# An antibody Fv against a HAD family hydrolase

The binder covers a mostly helical surface of a HAD family hydrolase from Chloroflexota, where exposed hydrophobic side chains lie among polar and charged ones. Every structure and outcome here is a computed prediction, with no laboratory measurement behind it.

Target sequence: MNIFFDTDYTILGVDGSLRPHVRELFQYLTLRGHKIYIWSGNGIRTKDIEKHRLSNFVTEYFEKPVHDYWANTSRLPTEDHPDVVIDDNLEIVAILGGIWVNQYYFPNKADIEMKAVKEIIRDIELSGTSENPRFRQLKF

Starting Fv: VH: QVQLVESGGGVVQPGRSLRLSCASSGFTFSDYEMHWVRQPPGKGLEWVAFIWYDGDIIYYSDSVKGRFTISRDNSKNTVYLQMNSLRAEDTALYYCARPDYDLGTVYTLHYWGQGTLVTVSS VL: EIVLTQSPSSLSASVQDRVTITCRASQVINDELAWFQQKPGKAPKLLIYAADELLSGVPSRFRGSGSGTDFTLTISSLQPEDFATYYCQQDLEVPLTFGGGTKVDIK

This is the structural model for those sequences.
């Protein structure tokens, strides 16, 4: 699957610190054969990912649409279309399908949101869906 | 302080079995994948297997695949290596090892135990 | 599987010598290469990670360099405690692999 991660308040805090368990999640996803994408409403975030040494996991970087999520996402190359969006913004998750996470602002070593993301991805791998209320399946 | 302590090594005949244990302390065991690495006496290092922090992913080296089984018990902070159908070439010092996620690398094995010796001889 | 070819297999050197050890990967591993030191009867000790990053507490005479497929460990001024066997490890993907080792002996 093509898995798109928002940056600010999803995998990075307000001070640019990395959310707990992001690295382990990226290892898991690549071992399972998923592709990882990074996008942000604040431009291309290559340097922030490089600072945390996560760039070996990332397939591509995009600017996140600020509106018209479906239309703007459909303009990406076909091989780079999101299957699952991981975001603290419920609107984009509901529109594109994915996993909503609680916002991450300040360093918190007890944060386990990325472990919850891993479990939801595992559900999707096994059955094509998840009963977790954070999951929003794209409906047609 | 991260501590890893291997046990269960010994002298066995070819075709027999042993079970190795690696007890851990000083970190949240359920957050880390665990690796086994072996070293034949006077020779180099050979990676053997790893198990994901919840057991969902397991990989073996080709030299042990089908004969060795890695497992873990997170309630006991312990990783295991069940070694079946042992051969002379399995004679080695067996280490358990843990990555250091703070390095920001994929699988750098920063923390090692002192090892447990397995000798397979007729 | 990524094969690491380490050379030389052994060398003899004197205290204060500059020592250079090479590691070549059979395919591109970017910067995912680590260097270990091992003394007899001891577990391997991490020195260098990410090809060129020195682990905290390791003396600055140790330097890693290289990227892609060709990597080098340099000891700028060999000390008595540096006589050991050195291993490279690729840590990009499983199965993890090690170089064959380089034994550094006193001349």
């Amino acid at each position: 699957m093509n898995i798109f991660f928002d940056t600010d308040y999803t995998i990075l805090g307000v001070d640019g610190s990395l959310r707990p368990h992001v690295r382990e999640l990226f290892q898991y996803l690549t071992l399972r054969g998923h592709k990882i994408y990074i996008w942000s409403g604040n431009g291309i975030r290559t340097k922030d990912i490089e600072k945390h040494r996560l760039s070996n996991f990332v397939t591509e970087y995009f600017e996140k649409p600020v509106h018209d999520y479906w239309a703007n996402t459909s303009r990406l190359p076909t091989e780079d279309h999101p299957d699952v969006v991981i975001d603290d913004n419920l609107e984009i998750v509901a529109i594109l399908g994915g996993i909503w996470v609680n916002q991450y602002y300040f360093p918190n070593k007890a944060d386990i949101e990325m472990k919850a993301v891993k479990e939801i991805i595992r559900d999707i791998e096994l059955s094509g869906t998840s009963e977790n209320p954070r999951f929003r399946q794209l409906k047609f | 302080q991260v501590q890893l302590v291997e046990s269960g090594g010994g002298v066995v005949q070819p075709g027999r079995s042993l079970r190795l244990s690696c007890a851990s302390s000083g970190f949240t065991f359920s957050d880390y994948e665990m690796h086994w690495v072996r070293q034949p006496p006077g020779k180099g290092l050979e990676w053997v297997a790893f198990i994901w922090y919840d057991g969902d992913i397991i990989y073996y080296s080709d030299s042990v695949k089908g004969r060795f089984t890695i497992s873990r018990d997170n309630s006991k902070n312990t990783v295991y290596l069940q070694m079946n159908s042992l051969r002379a070439e399995d004679t080695a010092l067996y280490y358990c090892a843990r990555p250091d996620y703070d390095l920001g690398t994929v699988y750098t094995l920063h923390y090692w135990g002192q090892g447990t010796l397995v000798t397979v001889s007729s | 599987e990524i094969v690491l070819t380490q050379s030389p297999s052994s060398l003899s050197a004197s205290v204060q010598d500059r020592v250079t050890i090479t590691c070549r990967a059979s395919q591109v591993i970017n910067d995912e290469l680590a260097w270990f030191q091992q003394k007899p009867g001891k577990a391997p000790k991490l020195l260098i990670y990410a090809a060129d990053e020195l682990l905290s507490g390791v003396p600055s005479r140790f330097r890693g360099s290289g990227s892609g497929t060709d990597f080098t460990l340099t000891i700028s001024s060999l000390q008595p405690e540096d006589f050991a066997t050195y291993y490279c490890q690729q840590d990009l993907e499983v199965p993890l692999t090690f170089g064959g080792g380089t034994k550094v002996d006193i001349k």

Numbering runs sequentially along each chain. Binder residues are marked VH or VL, and all others belong to the target.

One target helix presents Arg23, Glu24, Gln27, Tyr28, Leu31 and Arg32, and another carries Lys115, Lys118, Glu119 and Arg122. VH meets both, while VL reaches loop residue Arg53 and nearby Asn56. Each variant is built on the incumbent, the best design so far, and compared with it.

## CDR-H2 and the flanking loops

VH Trp52 lies against Glu24, Gln27 and Tyr28. What happens on mutating VH tryptophan 52 to isoleucine?

Result: The variant ranks about the same, and the starting design stays. Isoleucine only grazes Gln27, Tyr28 and Leu31, and VH Val106 loses its backbone hydrogen bond to Gln27. New contacts may compensate, including hydrogen bonds from VH Glu33 to Gln27 and from VH Tyr59 to the Leu31 backbone.

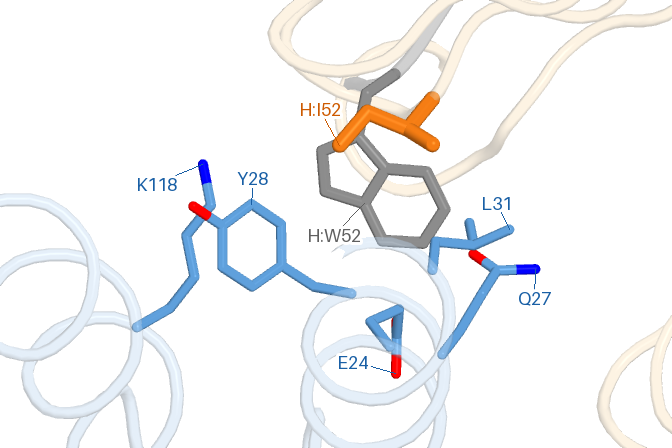
VH tryptophan 52 to isoleucine, with the old side chain in gray, the new one in orange, and target Glu24, Gln27, Tyr28, Leu31 and Lys118 in blue. The close-ups each come from a single predicted structure, whose polar contacts are dashed; the discussion ignores those that don't recur across predictions.

VH Asp54 forms a salt bridge with Lys118 close to the like-charged Glu119, and VL Ala50 brushes Arg53. How does VH aspartate 54 to isoleucine fare together with VL alanine 50 to leucine?

Result: It ranks far worse and is dropped. No reliable binding geometry emerges. Hydrophobic side chains may be poorly suited to these charged surroundings, but either mutation could be responsible.

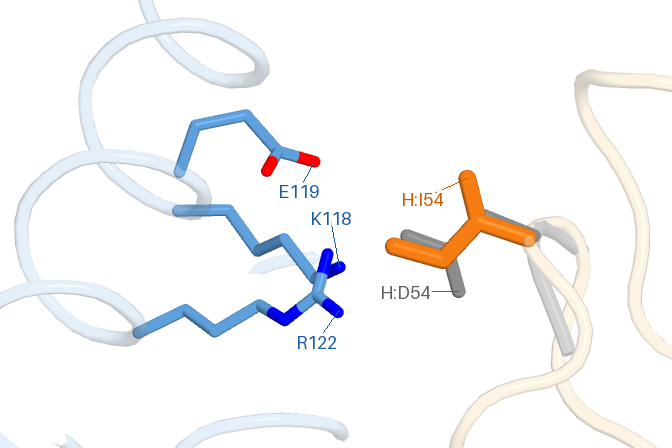
VH aspartate 54 to isoleucine near Lys118, Glu119 and Arg122, with the variant laid onto the earlier design's pose.

VH Tyr107 rests on Gln27, and VL Asp31 pairs with Arg53. What follows from VH tyrosine 107 to histidine plus VL aspartate 31 to proline?

Result: The pair is expected to reduce affinity sharply, so the incumbent stands. The model cannot place this binder with confidence. Proline removes a charge and constrains the backbone, while histidine offers a smaller ring, and either might matter.

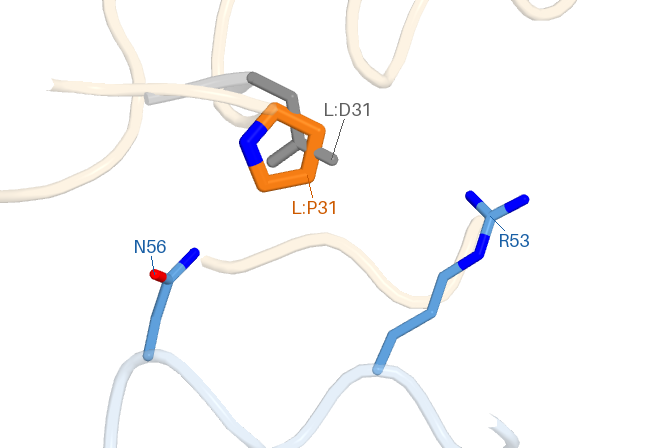
VL aspartate 31 to proline, with Arg53 and Asn56.

Beside VH Trp52 and its contacts with Glu24, Gln27 and Tyr28, VH Tyr53 skims Glu24, Lys115 and Lys118. What about VH tryptophan 52 to tyrosine with VH tyrosine 53 to methionine?

Result: This variant ranks better and becomes the incumbent. VH Tyr52 keeps the Tyr28 contact and hydrogen-bonds to the Glu24 backbone, while VH Met53 settles against Glu24. VH Glu33 gains a hydrogen bond to Gln27, and VL Glu32 a salt bridge to Arg53, although VH Asp56 loses its bridge to Lys118. Tyrosine's combination of ring and hydroxyl plausibly suits this partly polar spot, but this comparison cannot divide the credit.

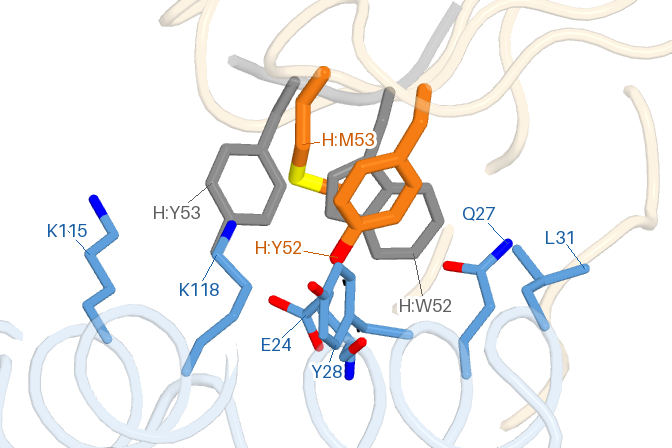
VH tryptophan 52 to tyrosine and tyrosine 53 to methionine, with Glu24, Gln27, Tyr28, Leu31, Lys115 and Lys118.

## CDR-H3

VH Gly104 makes a backbone hydrogen bond to Arg53, and VH Tyr107 leans on Gln27. What is the effect of VH glycine 104 to tyrosine with VH tyrosine 107 to phenylalanine?

Result: The ranking is far worse, and neither mutation is kept. The predicted placement is too uncertain to read contacts from. A large ring in place of glycine could distort the loop, though the hydroxyl lost at VH 107 may also count.

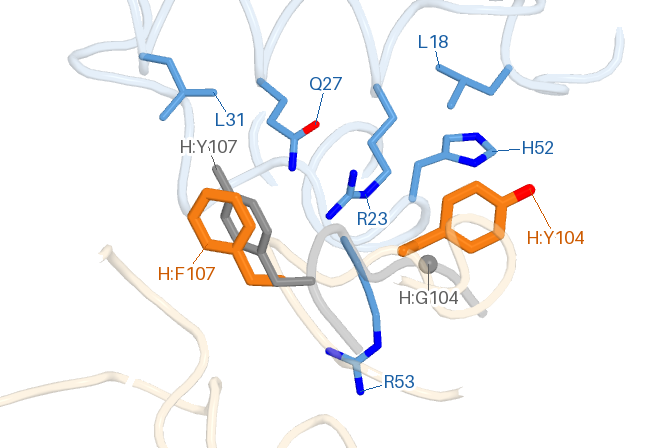
VH glycine 104 to tyrosine and tyrosine 107 to phenylalanine, with Leu18, Arg23, Gln27, Leu31, His52 and Arg53.

VH His110 has no consistent contact with the target. What does VH histidine 110 to leucine do?

Result: It is expected to enhance affinity and is carried forward. Leucine makes no consistent contact either, but VH Tyr101 gains a backbone hydrogen bond to Arg23. The benefit is probably indirect, perhaps through the way CDR-H3 is held.

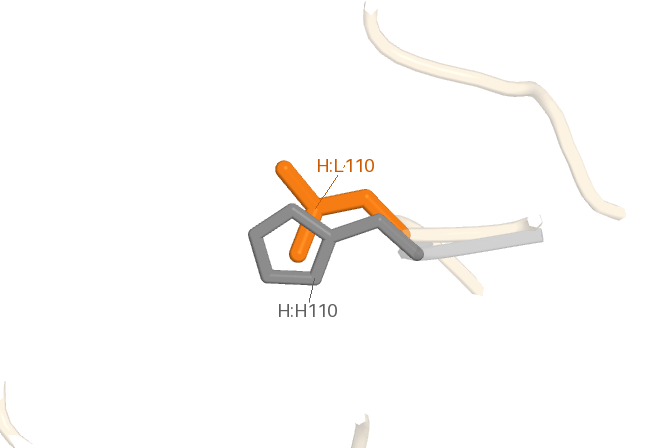
VH histidine 110 to leucine, with no target residue close enough to draw.

## Around Gln27 and Asn56

VH Glu33 hydrogen-bonds to Gln27. How does VH glutamate 33 to glutamine compare?

Result: The ranking is essentially unchanged, and glutamate stays. Glutamine makes the same hydrogen bond, suggesting that this neutral partner needs a polar group but no charge.

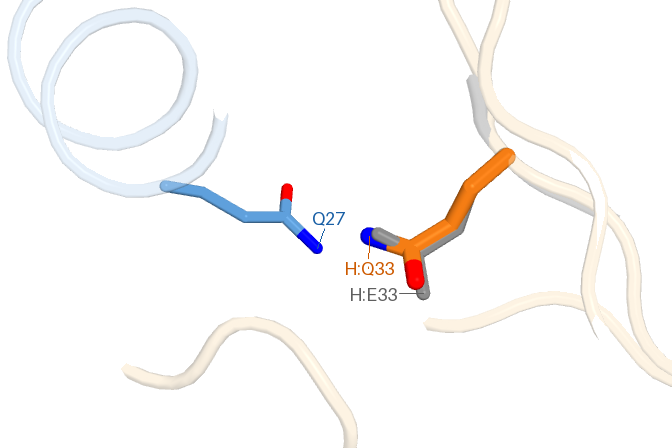
VH glutamate 33 to glutamine, with Gln27.

VH Tyr52 bonds to the Glu24 backbone and lies against Tyr28. What happens with VH tyrosine 52 to tryptophan alone?

Result: This reversal ranks far worse, so tyrosine remains. Tryptophan covers Gln27, Tyr28 and Leu31 but lacks the bond to Glu24. The hydrogen bonds from VH Glu33 to Gln27 and VH Tyr101 to Arg23 also vanish, and regaining the VH Asp56 bridge to Lys118 does not make up for it. This single mutation shows that tyrosine matters here, probably through both its hydroxyl and its fit among its neighbours.

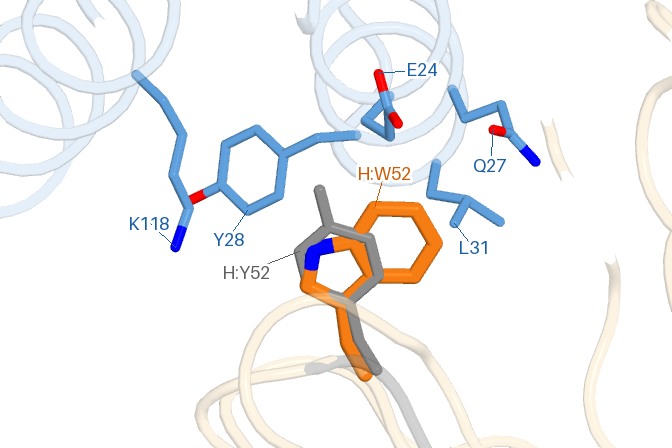
VH tyrosine 52 to tryptophan, with Glu24, Gln27, Tyr28, Leu31 and Lys118.

VL Asn30 hydrogen-bonds to Asn56. What comes of VL asparagine 30 to serine?

Result: The two designs rank about level, and asparagine is retained. Serine also bonds to Asn56, so a shorter polar side chain seems sufficient.

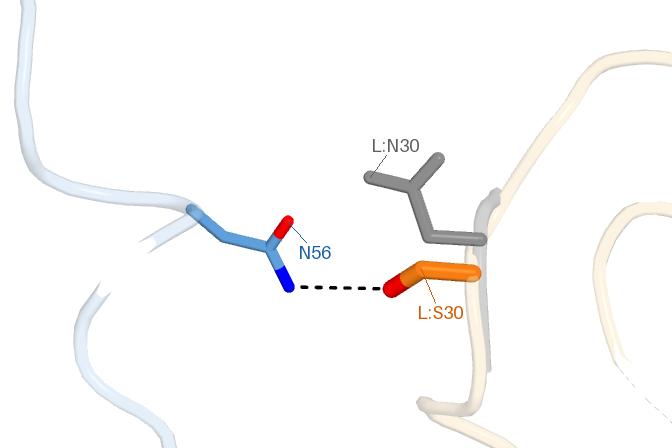
VL asparagine 30 to serine, with Asn56.

## CDR-L3

VL Asp91 makes no lasting target contact, and VL Val94 just reaches Leu31. How does VL aspartate 91 to glycine with VL valine 94 to leucine rank?

Result: It ranks better, and both mutations join the incumbent. Glycine has no lasting contact, and leucine still only grazes Leu31. The contacts do not explain the gain, and neither mutation can be credited separately.

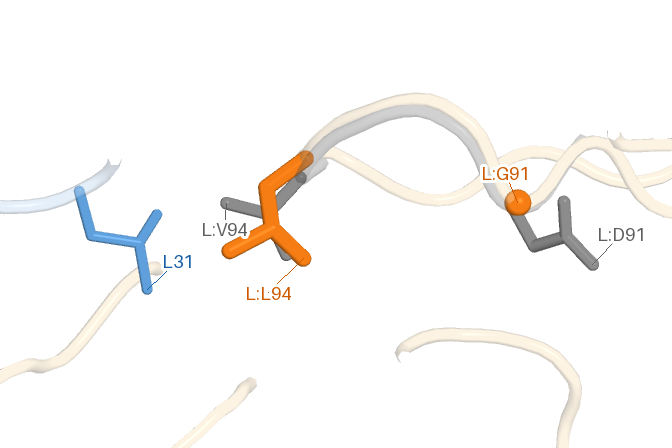
VL valine 94 to leucine and aspartate 91 to glycine, with Leu31.

## The two helices and the Arg53 loop

VH Tyr52 now touches Lys118 as well as Glu24 and Tyr28, while VL Asp31 bridges to Arg53. What about VH tyrosine 52 to tryptophan with VL aspartate 31 to serine?

Result: A large reduction in affinity is predicted, and the variant is set aside. Tryptophan again lies on Gln27, Tyr28 and Leu31 without the Glu24 bond. Serine loses hold of Arg53, which picks up VL Glu53. Since tryptophan alone was already costly, serine's share is unclear.

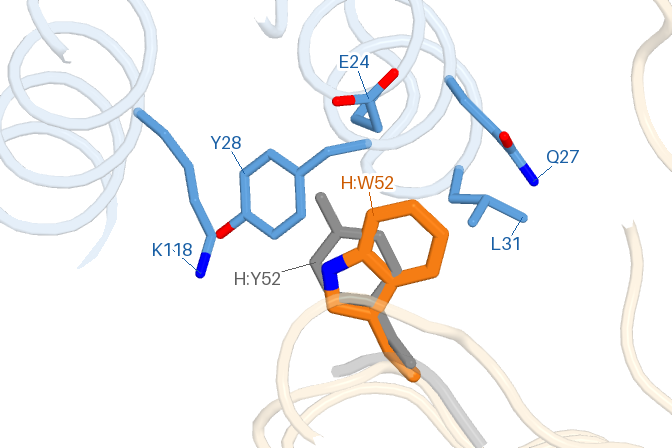
VH tyrosine 52 to tryptophan, with Glu24, Gln27, Tyr28, Leu31 and Lys118.

VH Asp54 now bridges to both Lys118 and Arg122, and the VH Gly104 backbone bonds to Arg53. What follows from VH aspartate 54 to glutamate with VH glycine 104 to leucine?

Result: The variant ranks worse, leaving the incumbent in place. Glutamate keeps both bridges but no longer lies snugly against Arg122. Leucine touches Arg23 and Arg53, with its backbone bond going to Arg23. VH Tyr52 loses its Glu24 bond and VH Asp31 its bridge to Lys115, suggesting that the added bulk at one or both sites shifts the fit.

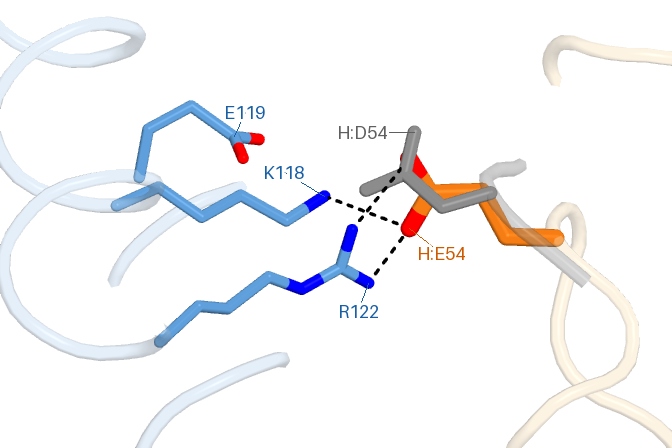
VH aspartate 54 to glutamate, with Lys118, Glu119 and Arg122.

VH Tyr52 engages Glu24, Tyr28 and Lys118, and VL Asn30 bonds to Asn56. How does VH tyrosine 52 to isoleucine fare with VL asparagine 30 to glutamine?

Result: It ranks far worse and is discarded. Glutamine preserves the Asn56 bond, but isoleucine retains only Tyr28, and the backbone bonds of VH Tyr101 and VH Gly104 to Arg23 and Arg53, respectively, are lost. Position 52 is the likelier cause: isoleucine earlier matched tryptophan, and neither has tyrosine's hydroxyl.

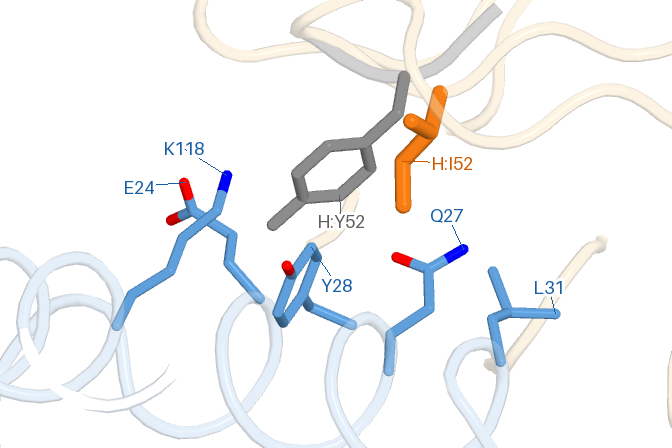
VH tyrosine 52 to isoleucine, with Glu24, Gln27, Tyr28, Leu31 and Lys118.

VH Met53 now only skims Glu24 and Lys118, and VL Ala50 brushes Arg53. What is the effect of VH methionine 53 to tyrosine with VL alanine 50 to aspartate?

Result: The pair is expected to reduce affinity and is not adopted. Tyrosine rests on Lys115, and aspartate forms a salt bridge with Arg53. VH Asp56 regains Lys118 but sits near Glu119, while VH Asp54 loses Arg122 and VH Gly104 its bond to Arg53. The new charge pairs appear not to repay those losses.

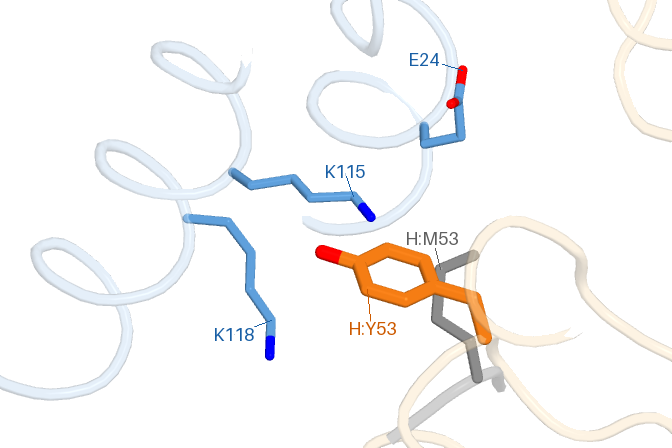
VH methionine 53 to tyrosine, with Glu24, Lys115 and Lys118.

VH Val106 nestles against Arg23, Gln27 and Phe57, while VH Tyr52 holds Glu24, Tyr28 and Lys118. What happens with VH tyrosine 52 to isoleucine plus VH valine 106 to isoleucine?

Result: This combination ranks far worse, so the incumbent holds. VH Ile52 keeps only Tyr28, VH Ile106 keeps only Phe57, and VL Glu32 loses its bridge to Arg53. Losing tyrosine could account for the fall, though the larger residue at VH 106 may also fit less well.

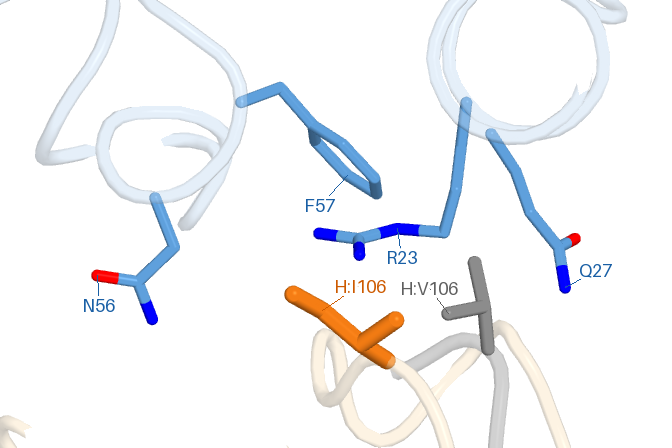
VH valine 106 to isoleucine, with Arg23, Gln27, Asn56 and Phe57.

VL Ala50 and VL Leu94 make glancing contacts with Arg53 and Leu31, respectively. What comes of VL alanine 50 to serine with VL leucine 94 to glutamine?

Result: Predicted affinity falls steeply, and neither is kept. Serine still brushes Arg53, while glutamine has no stable contact. Arg53 gains a bridge to VL Glu53, but the backbone bonds of VH Tyr101 and VH Gly104 disappear. Such slight direct changes explain little, so the cost may come from a shift in the loops.

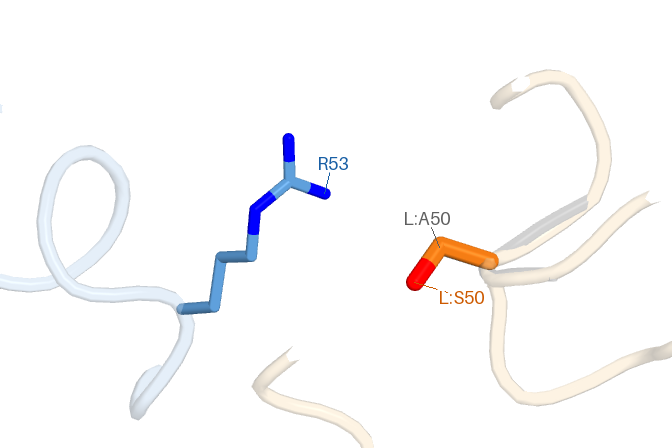
VL alanine 50 to serine near Arg53, with the old binder laid onto the new pose.

## What the target wants from a binder

The best design carries VH Tyr52, VH Met53, VH Leu110, VL Gly91 and VL Leu94. It ranks far better than the start, and its interface is predicted with confidence.

Best design: VH: QVQLVESGGGVVQPGRSLRLSCASSGFTFSDYEMHWVRQPPGKGLEWVAFIYMDGDIIYYSDSVKGRFTISRDNSKNTVYLQMNSLRAEDTALYYCARPDYDLGTVYTLLYWGQGTLVTVSS VL: EIVLTQSPSSLSASVQDRVTITCRASQVINDELAWFQQKPGKAPKLLIYAADELLSGVPSRFRGSGSGTDFTLTISSLQPEDFATYYCQQGLELPLTFGGGTKVDIK

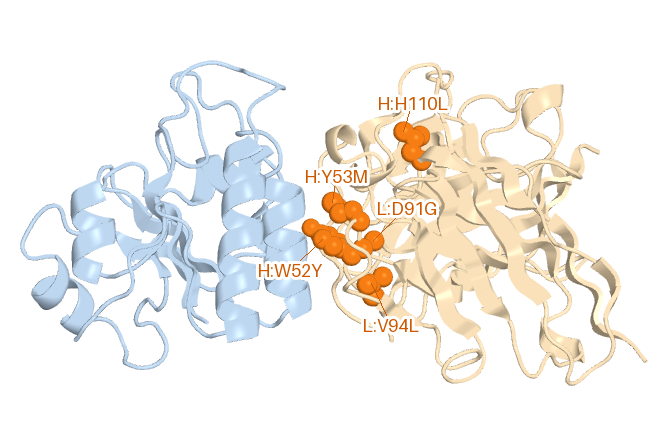
The whole final complex, with the target in pale blue, the binder in pale orange and the side chains that differ from the start as orange spheres.

The clearest predicted preference is for tyrosine at VH 52, with a ring against Tyr28 and a hydrogen bond to the Glu24 backbone. Around it, VH Phe50, VH Ile57 and VH Tyr59 provide hydrophobic cover for Leu31, and VH Val106 reaches Phe57. Gln27 accepts glutamate or glutamine at VH 33, and Asn56 accepts asparagine or serine at VL 30.

The favored design meets the basic residues with acids: VH Asp31 at Lys115, VH Asp54 at Lys118 and Arg122, VH Asp56 at Arg122, and VL Asp31 and VL Glu32 at Arg53. The predictions also favor leucine at VH 110 and the pairing of VL Gly91 with VL Leu94, despite little or no direct contact.

They argue against tryptophan or isoleucine at VH 52, and against assuming that an extra salt bridge will help. Bulk at VH 104 and replacements of VH Asp54, VH Tyr107, VL Asp31 or VL Ala50 also call for caution: every such variant ranks lower, although each carries a second mutation that could be the cause.